Researcher: The target is the copper chaperone PCu(A)C from Saccharobesus litoralis.

Target sequence: MKNKETNLKSLFLYPLLKAFGCCLALVSSLAWANLTFENAHVRLLPPNVKNTAAFVSITNTGQEGICLVKAWGDKSQTVEFHDHIMQNDMMKMVHVPRVHIAAGETVTLQSGSLHLMLLNLTEKLKLGDSVTFTLEDDTEKRYTFSATVEKVQSSVSHGHKHHHH

Starting minibinder: DELDKPIMEINGRPVTLREARALYKKYVAFMRKHGLEPEDVPEDLDDDNFDKLELPEELKEDFYNNPDSAAALAARIIEAMEKR

This is the structural model for those sequences.
Amino acid sequence: MKNKETNLKSLFLYPLLKAFGCCLALVSSLAWANLTFENAHVRLLPPNVKNTAAFVSITNTGQEGICLVKAWGDKSQTVEFHDHIMQNDMMKMVHVPRVHIAAGETVTLQSGSLHLMLLNLTEKLKLGDSVTFTLEDDTEKRYTFSATVEKVQSSVSHGHKHHHH
Amino acid sequence: DELDKPIMEINGRPVTLREARALYKKYVAFMRKHGLEPEDVPEDLDDDNFDKLELPEELKEDFYNNPDSAAALAARIIEAMEKR
């Protein structure tokens, strides 16, 4: 039972390796807050239209909420978050100064709801063009993604023969 | 008259259902002239009274430059017209 000297050195080595492995696991578990972007696209509109919209699904993969407050793009003078609201049975298009995305939440920017508005296009957009966006949160962290200029398709084909109750 | 009820605001200006239908009819024609299709097209935009409605040029310009949600605009018109 007194052959412990070799075991003592092994005993110190085991705890040190285990402590190092635990530190590495802890660092790995401190994953950074992040946004991922899916299905990013820009609406193709006729020539001479000064503004257009962009759509994207934004997922917060981090453990803390993210509040987006600024946006830019490489193809327009200004990019803003916009939404539609109803007030007294009247639809209003409004600038949205802040977009909150809770931890693990997906916020979908889509036609008819919250979206990115490109104001004063600096060049004509063509089908298949790429537009690069930068978003900034309220801690000044920035996130970049690219979107493709596409024809936005109708989600529903309303027939002229449709009726309701 | 329900057609004279404001249903939307464009650049701070209240727009009646009558005006919105006329604007959207012109927008559909503009999109199709350029080989594009709007997401939704309300029925019965071919009312003869729409063609006689004189719309301010500034309002048309504002509408064409704010087509950021054609589906929402079309759905709002359809909802407002479906009173029976």

Modeller: All structures and binding outcomes here are predictions, with no experiments behind them.

Researcher: What does E9K/A70P in the binder do to the strength of the complex?

Modeller: It is predicted to weaken it greatly, leaving no reliable pose. Binder E9 pairs backbones with target M91 and forms a salt bridge with target K92. Lysine may repel K92, while proline may distort the third helix at position 70, which has no steady target contact. Either swap could be responsible.

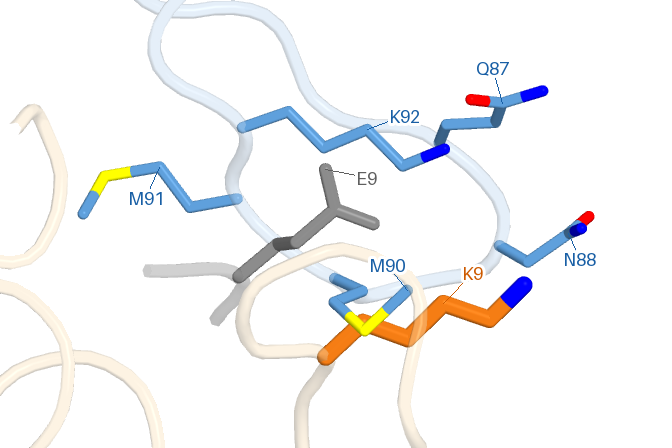
E9K laid onto the earlier pose near target M90, M91 and K92, with the old side chain gray, the new orange and target residues blue. Here and below, any dashes link polar atoms that lie close in one sampled model; the description keeps to bonds found in a majority of the models.

Researcher: Could I7M/E9P boost binding?

Modeller: No, it likely reduces binding sharply, with no dependable pose. Binder I7 and E9, in the first strand, both hydrogen-bond to the backbone of target M91. Proline lacks an amide hydrogen and fits strands poorly, so it plausibly breaks this pairing.

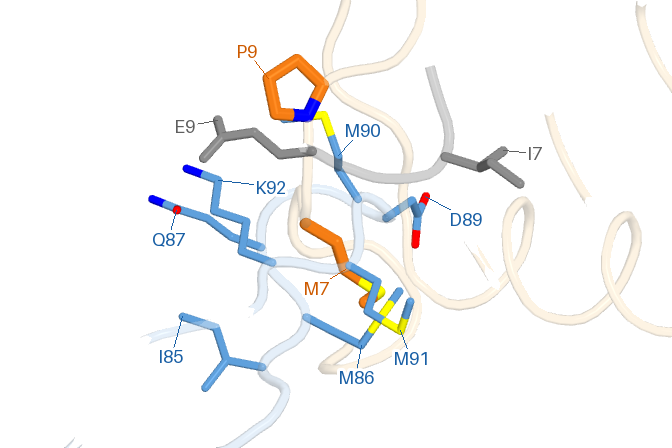
I7M/E9P laid onto the earlier pose near target M90, M91 and K92.

Researcher: What happens to affinity with E9K/D68I?

Modeller: Predicted affinity falls steeply, and the binder cannot be placed with confidence. Besides the charge reversal at 9, isoleucine removes the carboxylate with which D68, in the third helix, hydrogen-bonds to target H115.

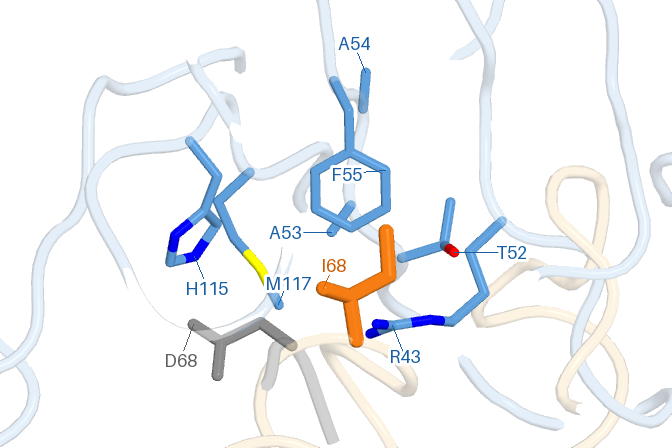
D68I laid onto the earlier pose near target R43, H115 and M117.

Researcher: What does D40N/D68E do to the complex?

Modeller: It strengthens it in the model, and this mutant becomes the template. E68 gains a salt bridge with target R43, hydrogen bonds to target S111 and G112, and packing against target A53 and F55. Its extra carbon probably supplies the reach. Loop residue 40 also trades contact with target H158 for a hydrogen bond to target S155, so the credit may be shared.

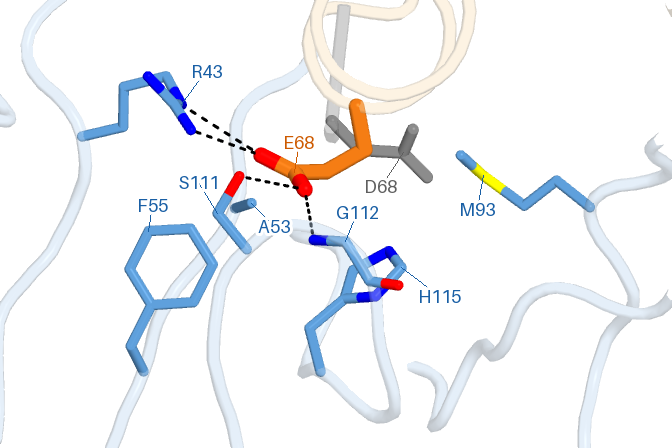
D68E among target R43, A53, F55, S111, G112 and H115.

Researcher: Could L36V/E68Q improve binding?

Modeller: No, it likely reduces binding greatly. Binder loop residue L36 rests against target L44, L45, P46 and K151, whereas the shorter valine reaches only P46. Q68 still hydrogen-bonds to target R43, but has no charge for a salt bridge.

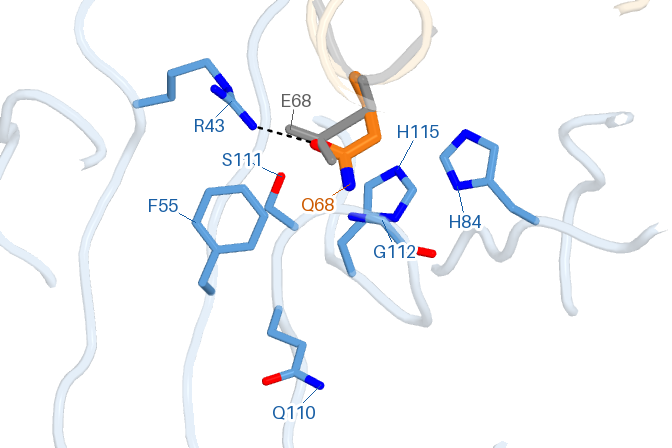
E68Q near target R43, F55, H84, S111 and H115.

Researcher: What happens to affinity with E37I/S69Q?

Modeller: Predicted affinity holds steady, so the template stays. Binder loop position 37 has no steady contact either way. Q69 leans on target M93, which serine only grazes, without evident benefit.

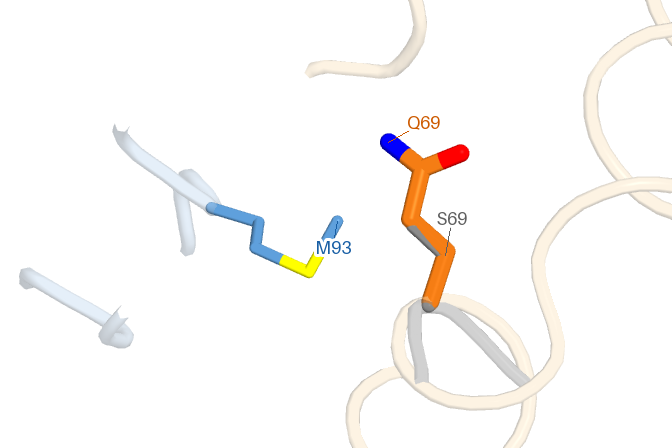
S69Q beside target M93.

Researcher: What does E43Y/A72Y do to the strength of the complex?

Modeller: Nothing notable is predicted, and neither swap is kept. Binder loop position 43 stays clear of the target. Y72 exchanges alanine's contact with target H84 for target M86 and M91, but binder R76 loses its hold on target M86 and D89. These changes may cancel.

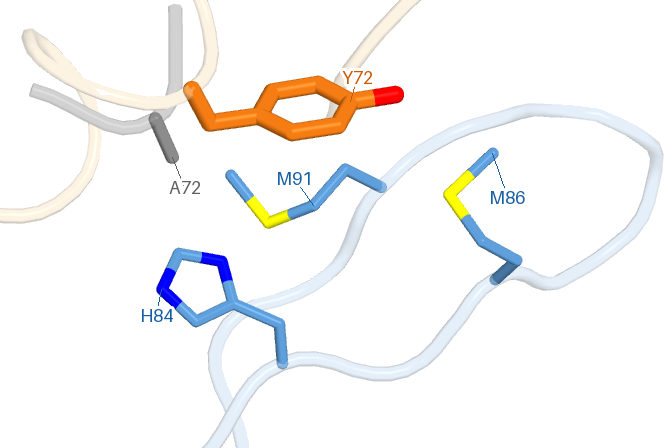
A72Y near target H84, M86 and M91.

Researcher: Could E9A/H34M boost binding?

Modeller: No, it likely reduces binding drastically, and no trustworthy pose emerges. Alanine removes most of the side chain lying against target K92, and methionine replaces a first-helix ring resting on target P46. Either loss may matter.

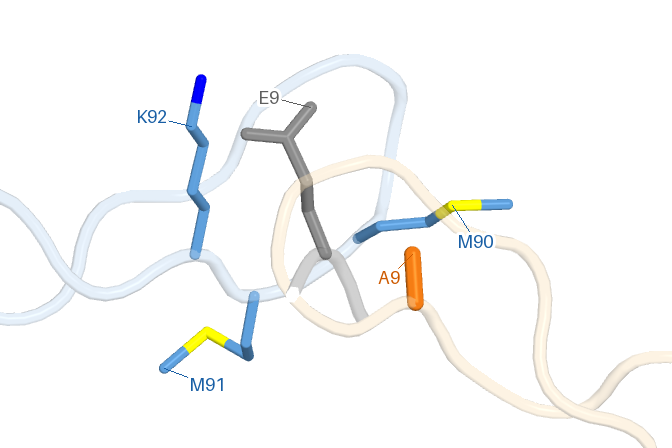
E9A near target M90, M91 and K92.

Researcher: How does affinity respond to M8L/E68K?

Modeller: Predicted affinity falls a long way, again without a reliable pose. Binder M8 lies against target M91, and leucine is a mild replacement. The likelier cause is lysine at 68, a positive charge replacing the partner of target R43.

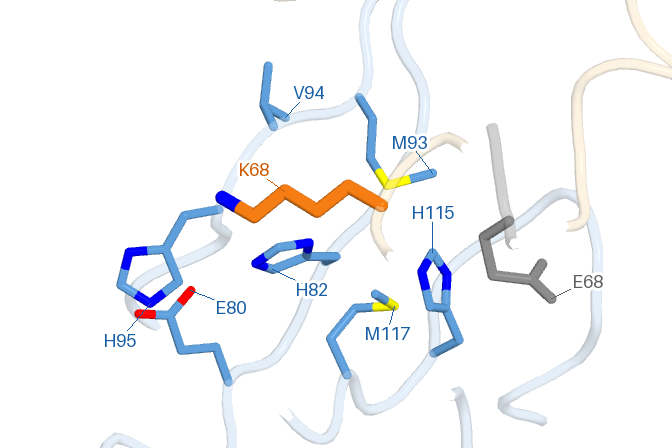
E68K laid onto the earlier pose near target H82, M93, H115 and M117.

Researcher: What does S69L/I78Q do to the complex?

Modeller: It is predicted to strengthen it, giving a new template. L69 settles against target M93, and binder A72 now meets target M91. Leucine may suit this methionine-rich patch better than polar serine or glutamine. Position 78 makes no steady contact, though an indirect contribution is possible.

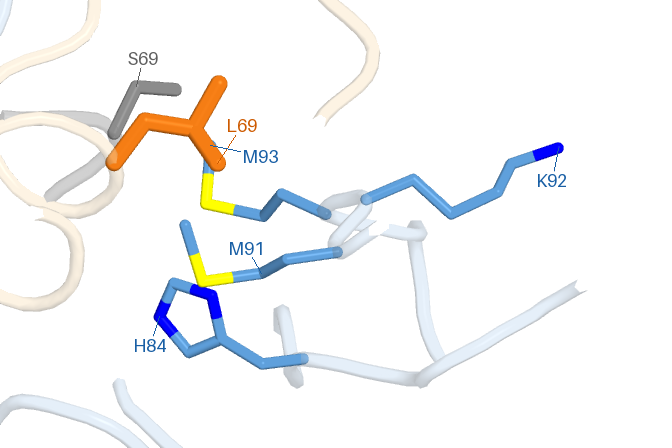
S69L near target H84, M91 and M93.

Researcher: Could P14V/L36V improve binding?

Modeller: No, it likely reduces binding. V14, in the binder's second strand, touches target M90 more fully than proline does, but V36 again loses target L44, L45 and K151. Both mutants carrying L36V fare worse, suggesting that leucine's length matters.

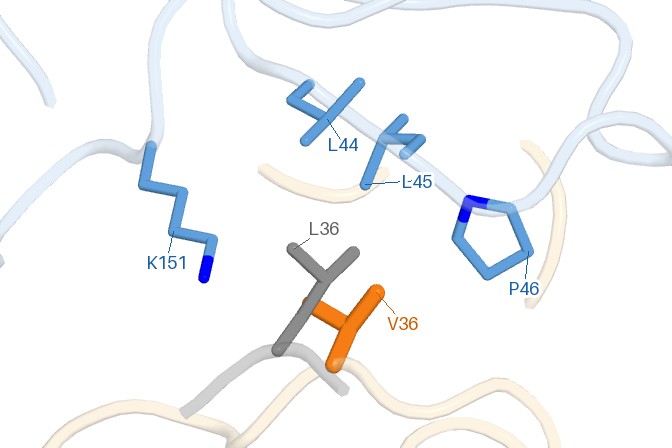
L36V near target L44, L45, P46 and K151.

Researcher: What happens to affinity with E43D/N66H?

Modeller: Predicted affinity rises, and both swaps enter the template. D43 only brushes target K161, while H66 loses asparagine's faint contact with target M93. Binder L69 adds packing on target M91, but the contacts do not clearly explain the gain.

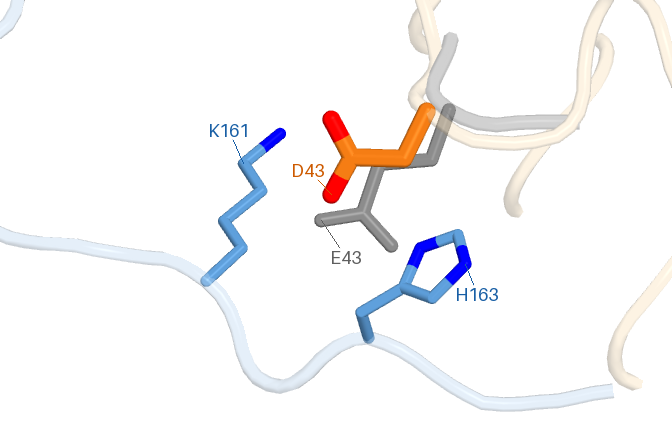
E43D near target K161 and H163.

Researcher: What does M31Y/D43N do to the strength of the complex?

Modeller: It weakens it in the model. Binder M31, in the first helix, covers target L45 and P46. Tyrosine keeps only P46, and binder L36 slips off target L44, so a rigid ring may fit less well than flexible methionine. N43 also gives up the slight contact with target K161.

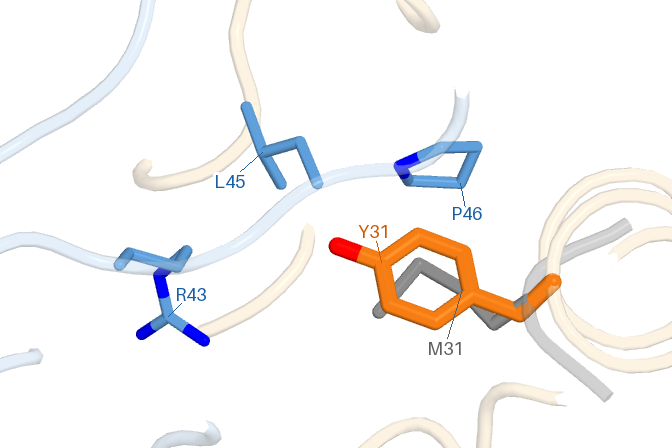
M31Y near target R43, L45 and P46.

Researcher: Could E9L/E39Q boost binding?

Modeller: No, it likely reduces binding. L9 preserves the backbone pairing with target M91 and packs against target M90 and K92, but loses the salt bridge to K92. In the binder's loop, Q39 loses the one to target R43. The added packing apparently cannot make up for the missing charges.

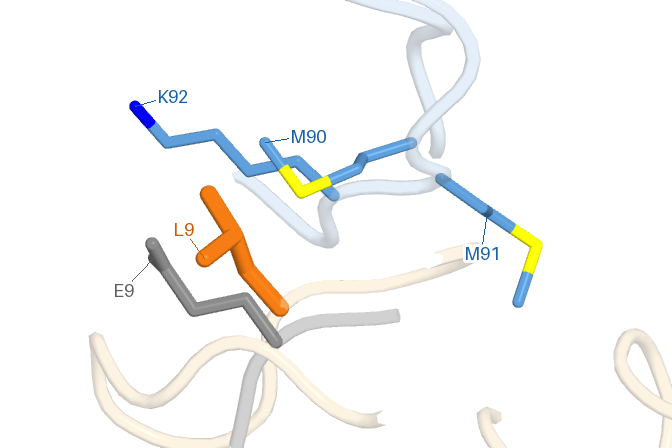
E9L beside target M90, M91 and K92.

Researcher: What happens to affinity with H34F/A71K?

Modeller: Predicted affinity falls. F34 lies on target P46 and P47, as histidine does. K71 presses on target S111, bringing positive charge near target R43, which alanine grazes. That may be unfavorable, and binder P67 also loses target N51 and M117, but neither swap is isolated.

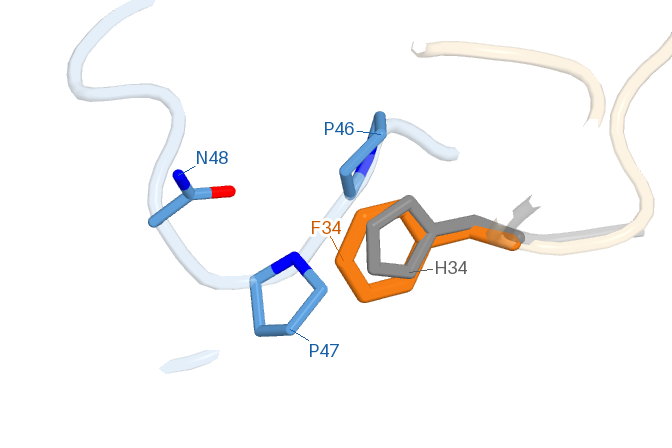
H34F near target P46, P47 and N48.

Researcher: What does E61K/E68P do to the complex?

Modeller: It is predicted to weaken it severely. P68 still touches target A53 and H115, but loses the salt bridge to target R43 and the hydrogen bond to target S111, probably the main cost. K61, in the second helix, drops only a marginal contact with target K50.

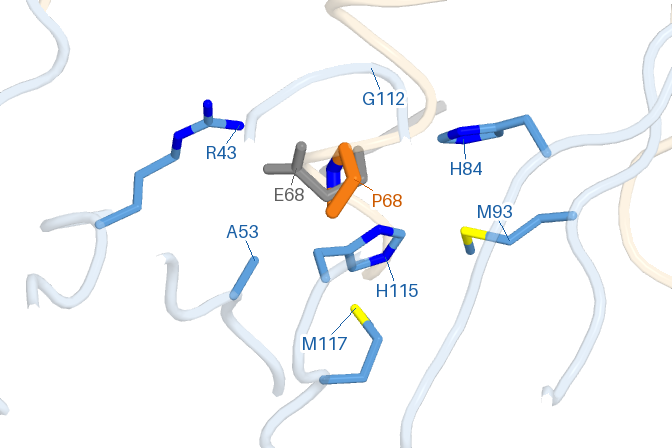
E68P near target R43, A53, H115 and M117.

Researcher: Could M8F/D62T improve binding?

Modeller: No, it likely reduces binding. F8 still meets target M91, but binder L69 and A72 no longer do, so the ring may disturb their shared packing. Binder position 62 has no steady target contact before or after.

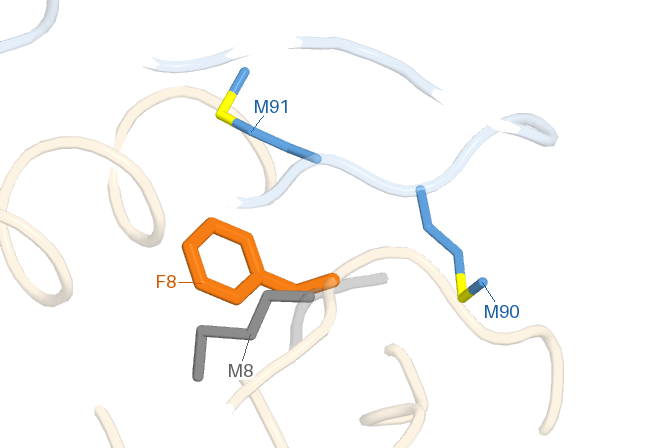
M8F beside target M90 and M91.

Researcher: What happens to affinity with M8L/P67L?

Modeller: Predicted affinity falls. L8 keeps its contact with target M91. L67, near the start of the third helix, retains target L45 but trades target N51 and M117 for target V49. Binder N65 also lets go of target K50, and binder E39 loses its salt bridge with target R43. Compact proline may help seat this region.

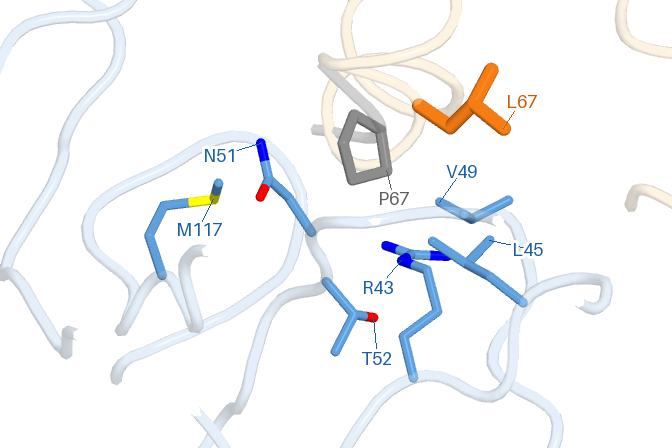
P67L near target L45, V49, N51 and M117.

Researcher: Which design comes out best overall?

Modeller: The template carrying D40N/E43D/N66H/D68E/S69L/I78Q. It has a confidently modelled interface and is predicted to bind far better than the start.

Final sequence: DELDKPIMEINGRPVTLREARALYKKYVAFMRKHGLEPENVPDDLDDDNFDKLELPEELKEDFYNHPELAAALAARIQEAMEKR

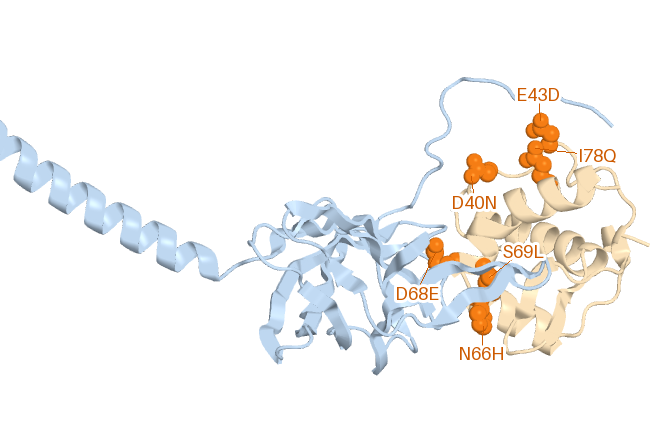
The whole final complex, with the target pale blue, the binder pale orange and side chains that differ from the start as orange spheres.

Researcher: What does this target want from a binder?

Modeller: The predictions favor acidic partners for its basic residues: binder E68 and E39 at target R43, and binder E9 at target K92. They favor a strand at binder positions 7 to 9 that pairs with the backbone of target M91, with binder M8, L69, A72 and R76 packing on the patch formed by target M86, M91 and M93.

Along the target loop from L44 to K50, they favor close nonpolar packing from binder F30, M31, L36 and P67, supported by the ring of binder H34 and hydrogen bonds from binder N65.

They disfavor removing or reversing those negative charges, putting proline in the pairing strand, shortening binder residue 36, and adding bulk at binder positions 8, 31, 67 or 71. Since the swaps come in pairs, each preference remains an inference.